Nanobody variants against a Bacteroidales dihydroneopterin aldolase

The surface this nanobody covers on 7,8-dihydroneopterin aldolase from Bacteroidales combines a helical face, where acidic side chains sit among small nonpolar ones, with a nearby strand. No binding measurements enter this account; all structures and effects are predicted.

Target sequence: MTTTIEINRLRLYAFHGVLPREREVGNEFEVTLHLECDMTEAMTCDRLDGTVSYADVIELVKAEMAVPSQLLEHVAWRIKSAVERDLPKVTGGYIKVAKLRPPVTAQLESAAVTLKWNNNG

Starting nanobody: EVQLVESGGGLVQAGGSLRLSCAASGFTFSDNWMGWYRQAPGKQRVVVASITIKGRTVYPDSVKGRFTISRDNAKNTVYLQMNSLKPEDTAVYYCAKGTDEDGVWYPHWGQGTQVTVSS

Predicted starting complex, target first:
Amino acid sequence: MTTTIEINRLRLYAFHGVLPREREVGNEFEVTLHLECDMTEAMTCDRLDGTVSYADVIELVKAEMAVPSQLLEHVAWRIKSAVERDLPKVTGGYIKVAKLRPPVTAQLESAAVTLKWNNNG
Amino acid sequence: EVQLVESGGGLVQAGGSLRLSCAASGFTFSDNWMGWYRQAPGKQRVVVASITIKGRTVYPDSVKGRFTISRDNAKNTVYLQMNSLKPEDTAVYYCAKGTDEDGVWYPHWGQGTQVTVSS
Repeated sequence: MTTTIEINRLRLYAFHGVLPREREVGNEFEVTLHLECDMTEAMTCDRLDGTVSYADVIELVKAEMAVPSQLLEHVAWRIKSAVERDLPKVTGGYIKVAKLRPPVTAQLESAAVTLKWNNNG
Repeated sequence: EVQLVESGGGLVQAGGSLRLSCAASGFTFSDNWMGWYRQAPGKQRVVVASITIKGRTVYPDSVKGRFTISRDNAKNTVYLQMNSLKPEDTAVYYCAKGTDEDGVWYPHWGQGTQVTVSS
């Protein structure tokens, strides 16, 4: 049995972008994560050590978002890599990184990249 | 009132080491993400280290292996140990904490301390 920990539209100011102006001035981002976890022990035994803390996920995202990248794909990859390294109970999921009001000549709320993975293949 | 007071900056020769300290007050230190940023002349302010409430650390590649962030929750202090310093590490170094404004998480910076690395 697996469960999903969801972090929906975590809002952060960060400095990712290919344009020098973006890395200097920054932009608002929203990060959404749905992380699949085996939490059988936490569910059956009411034990904290059998779960993945959403607070830990939020802190991980904040730490990775603080280091700028040029590509949103690379940001998403870095967050996934940190999740795999630091939260080994996570077996898969997805990460969406959205740049709000990107510096383009179009009227849109955001441009986003979604990275999906599953460790079972 | 949130205060972040950096100290320990100065002039050091290339290859040398410095340890920066940041005394924090006006918030619950142990409940906060902390970090160090730097800004070189004519450059953007960029992160060089961060540490979560549970002690997870993140570094950009440019300083990984040379810089170490640590925190002492009993003293409300965050540290940056900088080893193998290079001239390109010359910058004003800022202590930072996370803050939430209108539902958006932002870094909040102190006043900074100058680090100068001579050839």

Numbering is sequential along each chain, not by an antibody scheme. Each variant is compared with the parent sequence, the best design so far.

K54R changes a CDR2 lysine that lies against target D56 and forms a salt bridge with it. The variant is predicted to bind about as tightly as the parent sequence. Arginine pairs with both D56 and E59 on the target, but the added pairing brings no evident benefit, and lysine stays.

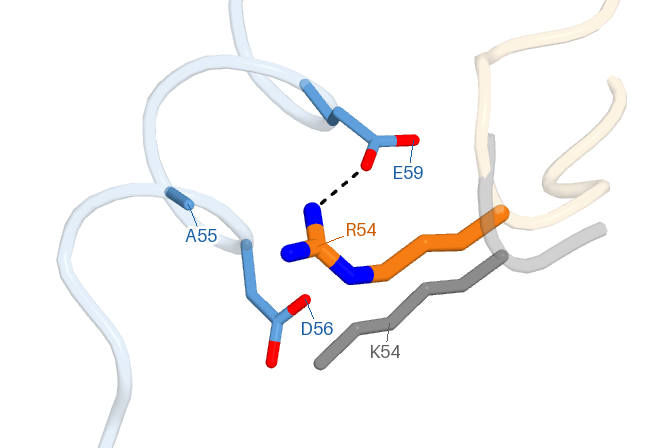
K54R, with the old side chain gray, the new one orange, and target A55, D56 and E59 blue. Throughout, dashed lines are the polar contacts of just the one model drawn; the discussion ignores those that don't recur across predictions.

W33F/K54H alters that same lysine along with the CDR1 tryptophan resting on target A63 and A66. The pair appears detrimental to predicted binding. No reliable pose emerges; a smaller ring or a lost charge could each be responsible.

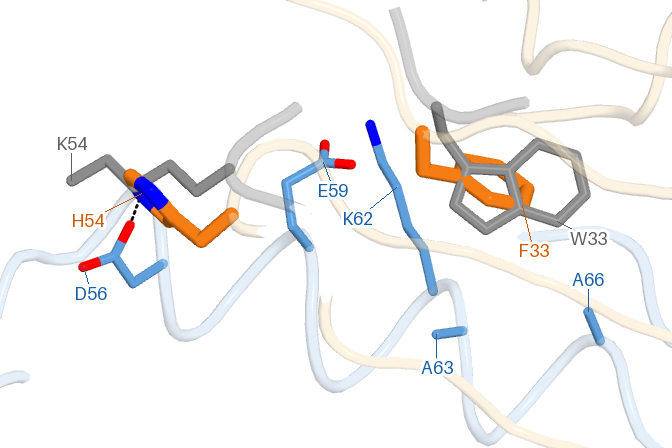
W33F/K54H with target D56, E59, K62, A63 and A66.

I53N replaces a CDR2 isoleucine lying against target E59. The variant shows better modelled binding and becomes the parent sequence. Asparagine only grazes the glutamate, but other contacts rearrange: binder W33 reaches target K62, binder K54 moves its packing from target D56 to E59, and binder R56 gains a salt bridge to that glutamate. A polar residue may suit this acidic patch and let the loop settle differently.

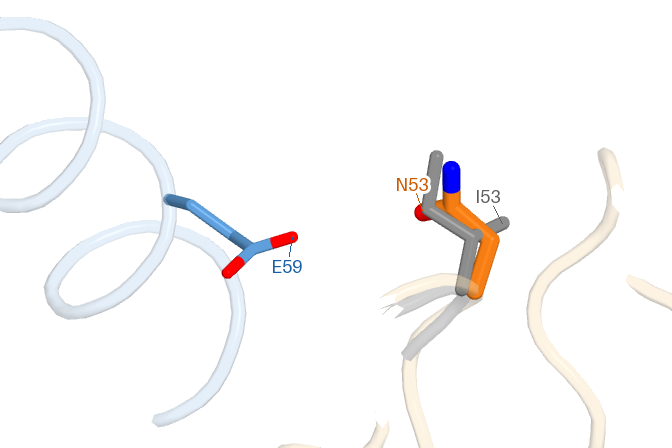
I53N beside target E59, with the old binder laid onto the new pose.

R56K swaps a CDR2 arginine that bridges to target E59 and D86, lies over L60 and A63, and sits near the like charge of target R85. With lysine here, predicted affinity falls sharply. The complex cannot be placed with confidence. Perhaps lysine retains the repulsion without being able to span both acids.

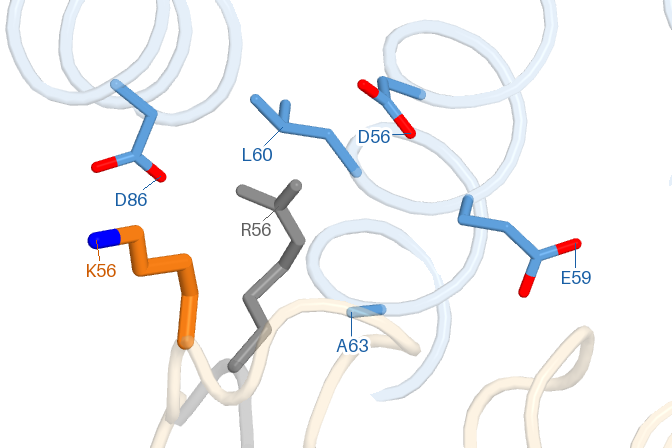
R56K with target D56, E59, L60, A63 and D86.

R56G removes that side chain altogether. This variant's computed affinity rises above that of the parent sequence, and the swap is carried forward. Glycine makes no lasting contact, but binder W33 gains a backbone hydrogen bond to target E59 and packing against A66, while binder S50 bonds to the backbone of target A63. Closer seating on the helix and relief of repulsion may outweigh the lost interactions, which include a salt bridge from binder D100 to target K62.

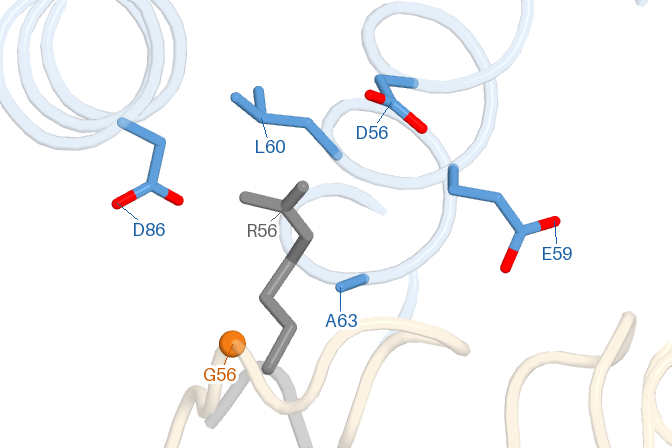
R56G with target D56, E59, L60, A63 and D86.

D31R/S50V changes a CDR1 aspartate that brushes target E59 and the CDR2 serine now bonded to target A63. Once both are in the sequence, affinity is expected to be much lower. Arginine finds no steady partner, valine only skims target A66 and V67, and the pose shifts, costing binder W33 its backbone bond. Loss of the serine hydroxyl is a plausible cause, though the arginine could contribute.

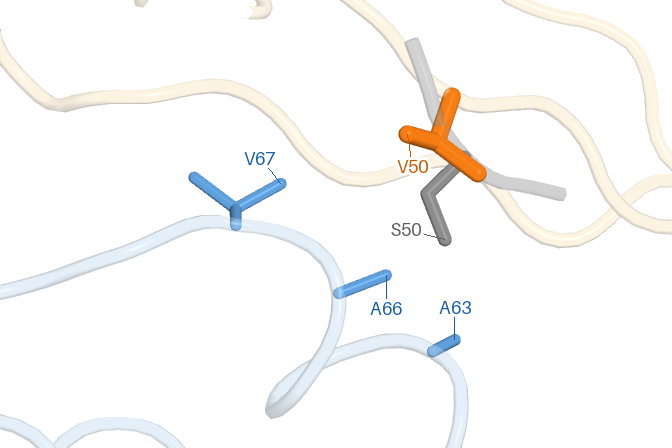
S50V with target A63, A66 and V67.

Y106F takes the hydroxyl off a CDR3 tyrosine that leans on target Y13. The nanobody is predicted to bind far more loosely. Phenylalanine still meets the same residue, so the contacts do not explain the drop.

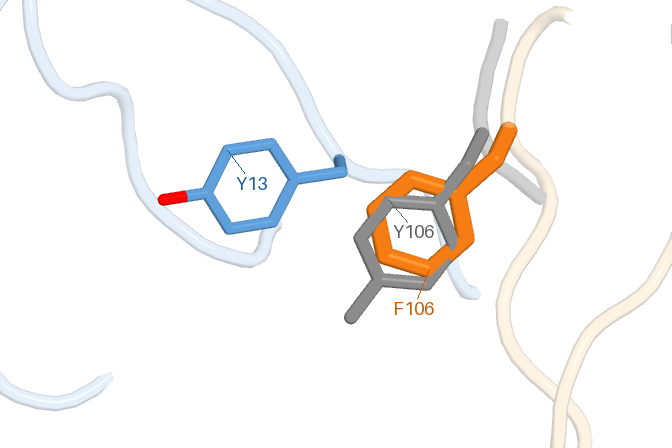
Y106F beside target Y13.

T52A/K54I replaces the CDR2 threonine lying against target E59 and the lysine paired with target D56. The combination appears strongly beneficial to modelled binding and becomes the parent sequence. Alanine lightly touches target E59, L60 and A63, isoleucine packs against target D56, and binder N53 now hydrogen-bonds to that aspartate. Fit may matter more here than charge pairing, but neither swap can be credited alone.

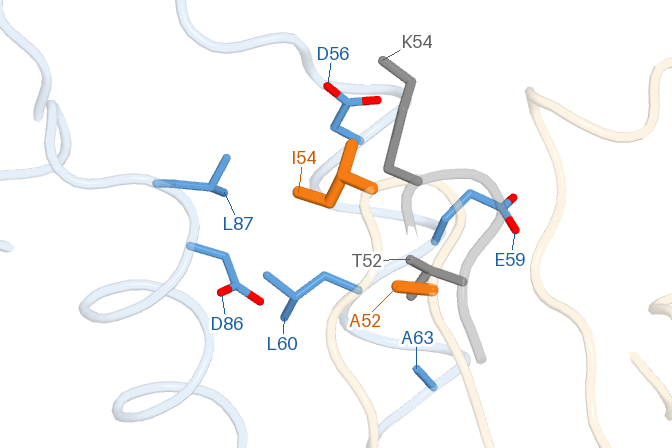
T52A/K54I with target D56, E59, L60, A63, D86 and L87.

A52S/N53S puts serines in place of that alanine and the asparagine, which contacts target D56 and E59. The variant shows essentially unchanged predicted binding and is not kept. Both serines reproduce the earlier contacts, and binder I54 also reaches target D86. A hydroxyl can apparently stand in for the amide.

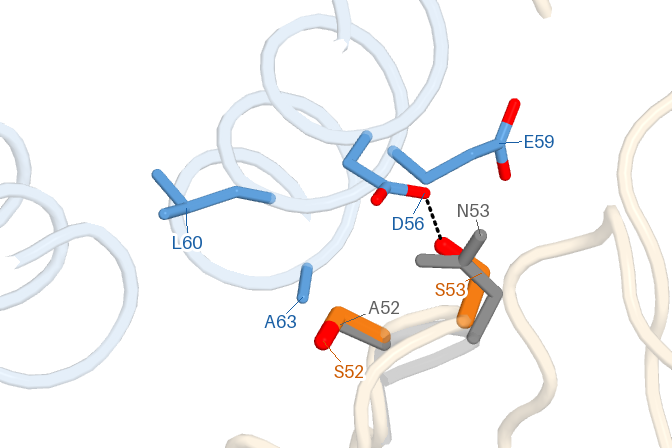
A52S/N53S with target D56, E59, L60 and A63.

W33N replaces the tryptophan that now covers target K62, A63 and A66 and makes a backbone hydrogen bond to E59. Where this swap is made, computed affinity drops steeply. No dependable pose remains, probably because a small amide cannot cover the helix as the broad indole does.

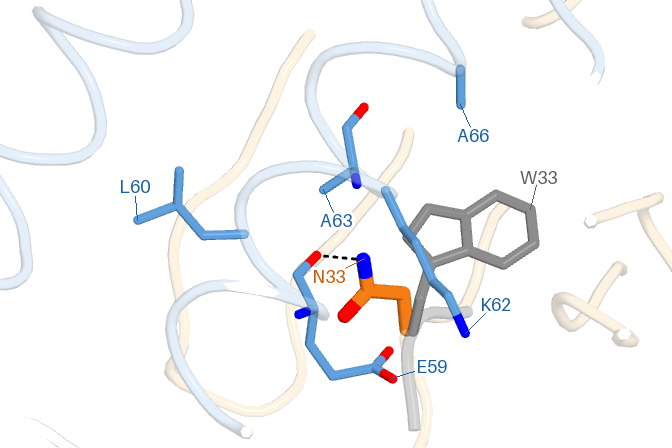
W33N with target E59, L60, K62, A63 and A66.

N53K puts a positive charge where asparagine bonds to target D56 and rests against E59. The variant's predicted affinity sinks below that of the parent sequence. Lysine forms a salt bridge with the aspartate and still meets the glutamate, so contacts alone do not account for the loss. Confining and desolvating a long, charged chain may cost more than the bridge returns.

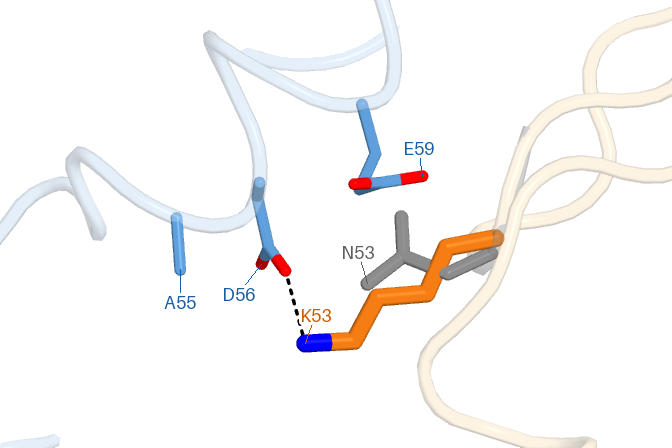
N53K with target A55, D56 and E59.

Y106N exchanges the ring lying on target Y13 for a short amide. Once it is in the sequence, affinity is expected to be far lower. The binding pose becomes uncertain; asparagine may be too short to preserve the packing.

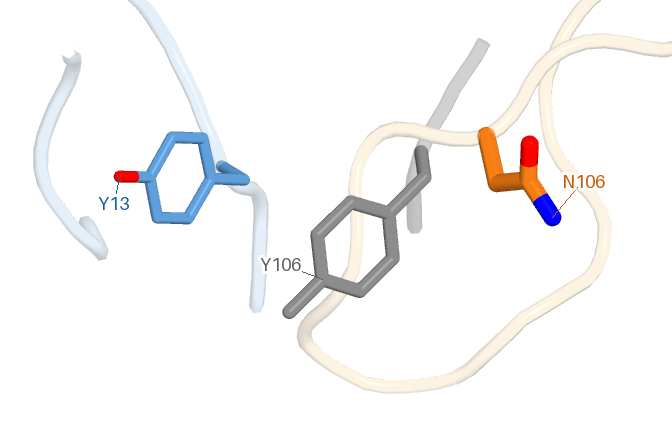
Y106N beside target Y13.

D31S removes the charge from the CDR1 position that brushes target E59. The variant is predicted to bind much like the parent sequence, which stands. Serine makes the same glancing contact, suggesting a peripheral position.

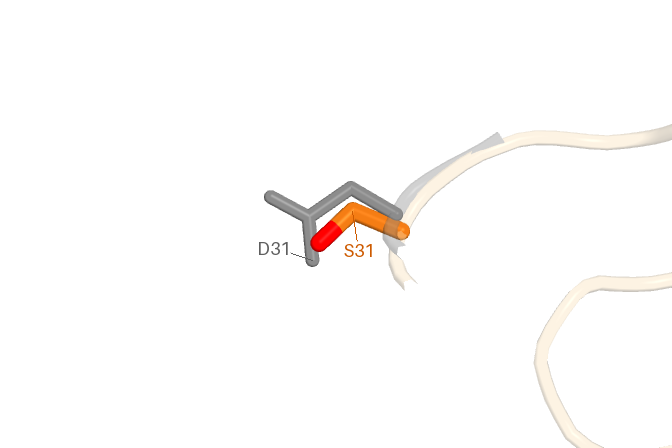
D31S, with no target residue near enough to be drawn.

I54M exchanges the isoleucine against target D56 for a longer, unbranched side chain. The swap appears inconsequential for computed binding and is not kept. Methionine holds that contact and adds target L87, a gain perhaps offset by its flexibility.

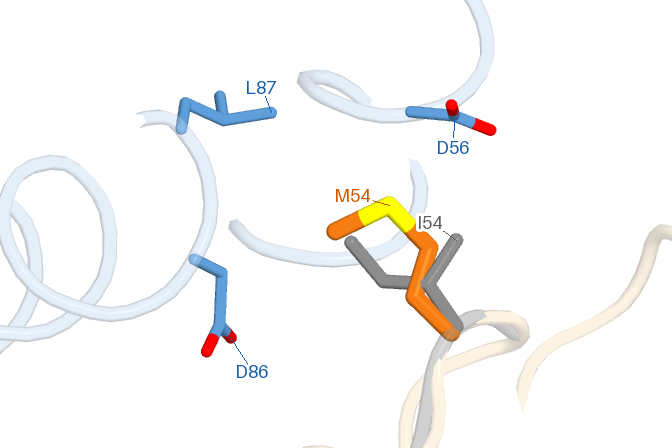
I54M with target D56, D86 and L87.

S50F/W105E changes the serine bonded to target A63 and a CDR3 tryptophan that packs against target L12 and K62 while pairing, backbone to backbone, with R11 and Y13. The variant shows much poorer predicted binding. It yields no trustworthy pose. Phenylalanine may crowd the helix and glutamate may forfeit the indole's packing, but their effects cannot be separated.

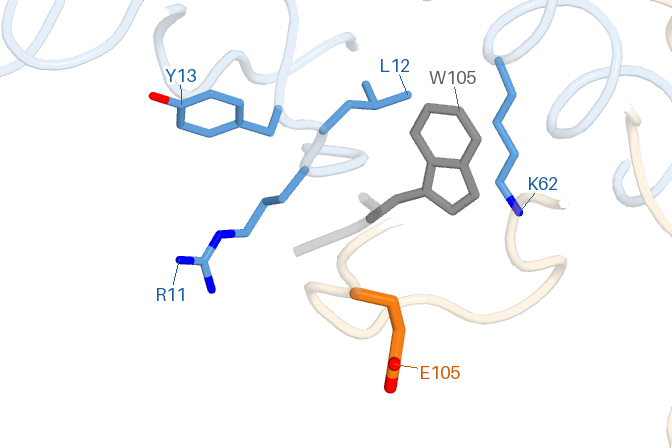
W105E with target R11, L12, Y13 and K62, the variant laid onto the earlier design's pose.

Y106R puts arginine in place of the tyrosine on target Y13. Where this swap is made, modelled affinity is roughly preserved, and the parent sequence stands. Arginine packs against the same residue. Since phenylalanine and asparagine both fare badly, the position may need length together with a polar tip.

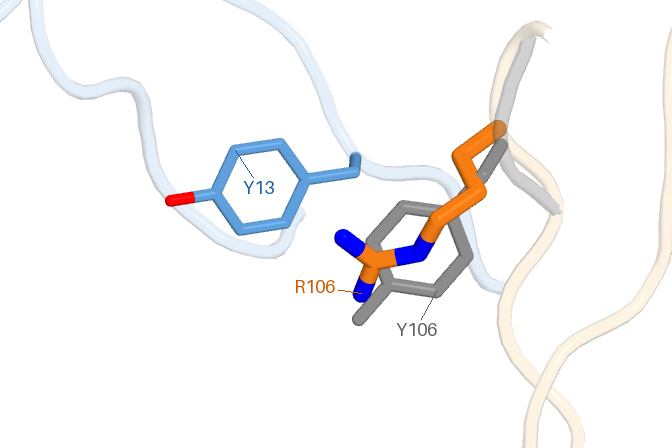
Y106R beside target Y13.

The best design overall carries T52A/I53N/K54I/R56G, all in CDR2. It is predicted to bind far better than the starting nanobody, with a confidently modelled interface.

Final sequence: EVQLVESGGGLVQAGGSLRLSCAASGFTFSDNWMGWYRQAPGKQRVVVASIANIGGTVYPDSVKGRFTISRDNAKNTVYLQMNSLKPEDTAVYYCAKGTDEDGVWYPHWGQGTQVTVSS

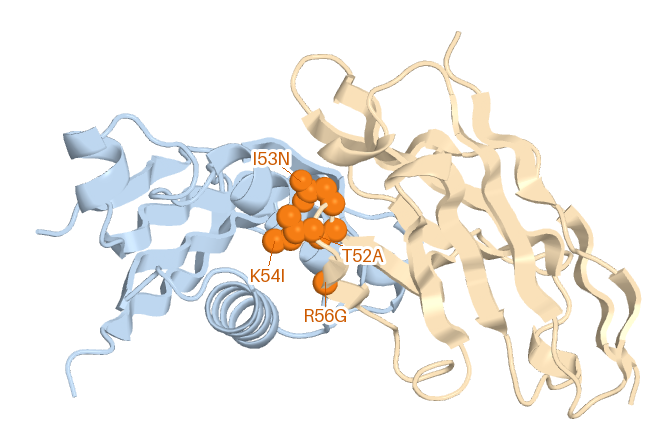
The final complex, with the target pale blue, the binder pale orange, and side chains that differ from the start as orange spheres.

On the target's helix, the predictions favor a broad tryptophan at binder position 33 beside a compact CDR2: serine at 50 to bond with the target backbone, a small residue at 52, a short hydrogen-bonding one at 53, isoleucine or methionine at 54, and glycine at 56. Along the target's strand, they favor keeping binder W105, with its packing and backbone pairing, and a long, polar-tipped tyrosine or arginine at 106. Binder V104 also lies on that strand, binder Q44 bonds to the backbone of target R23 and E24, and binder V47, V58 and P60 gather around target V67, though no variant tests these positions.

The predictions argue against shrinking binder position 33, against phenylalanine or asparagine at 106 and, less certainly, against nonpolar bulk at 50 or an acid at 105. Nor do they reward adding positive charge simply because the helix is acidic: lysine at 53 or 56 is disfavored, and arginine at 54 offers no clear gain.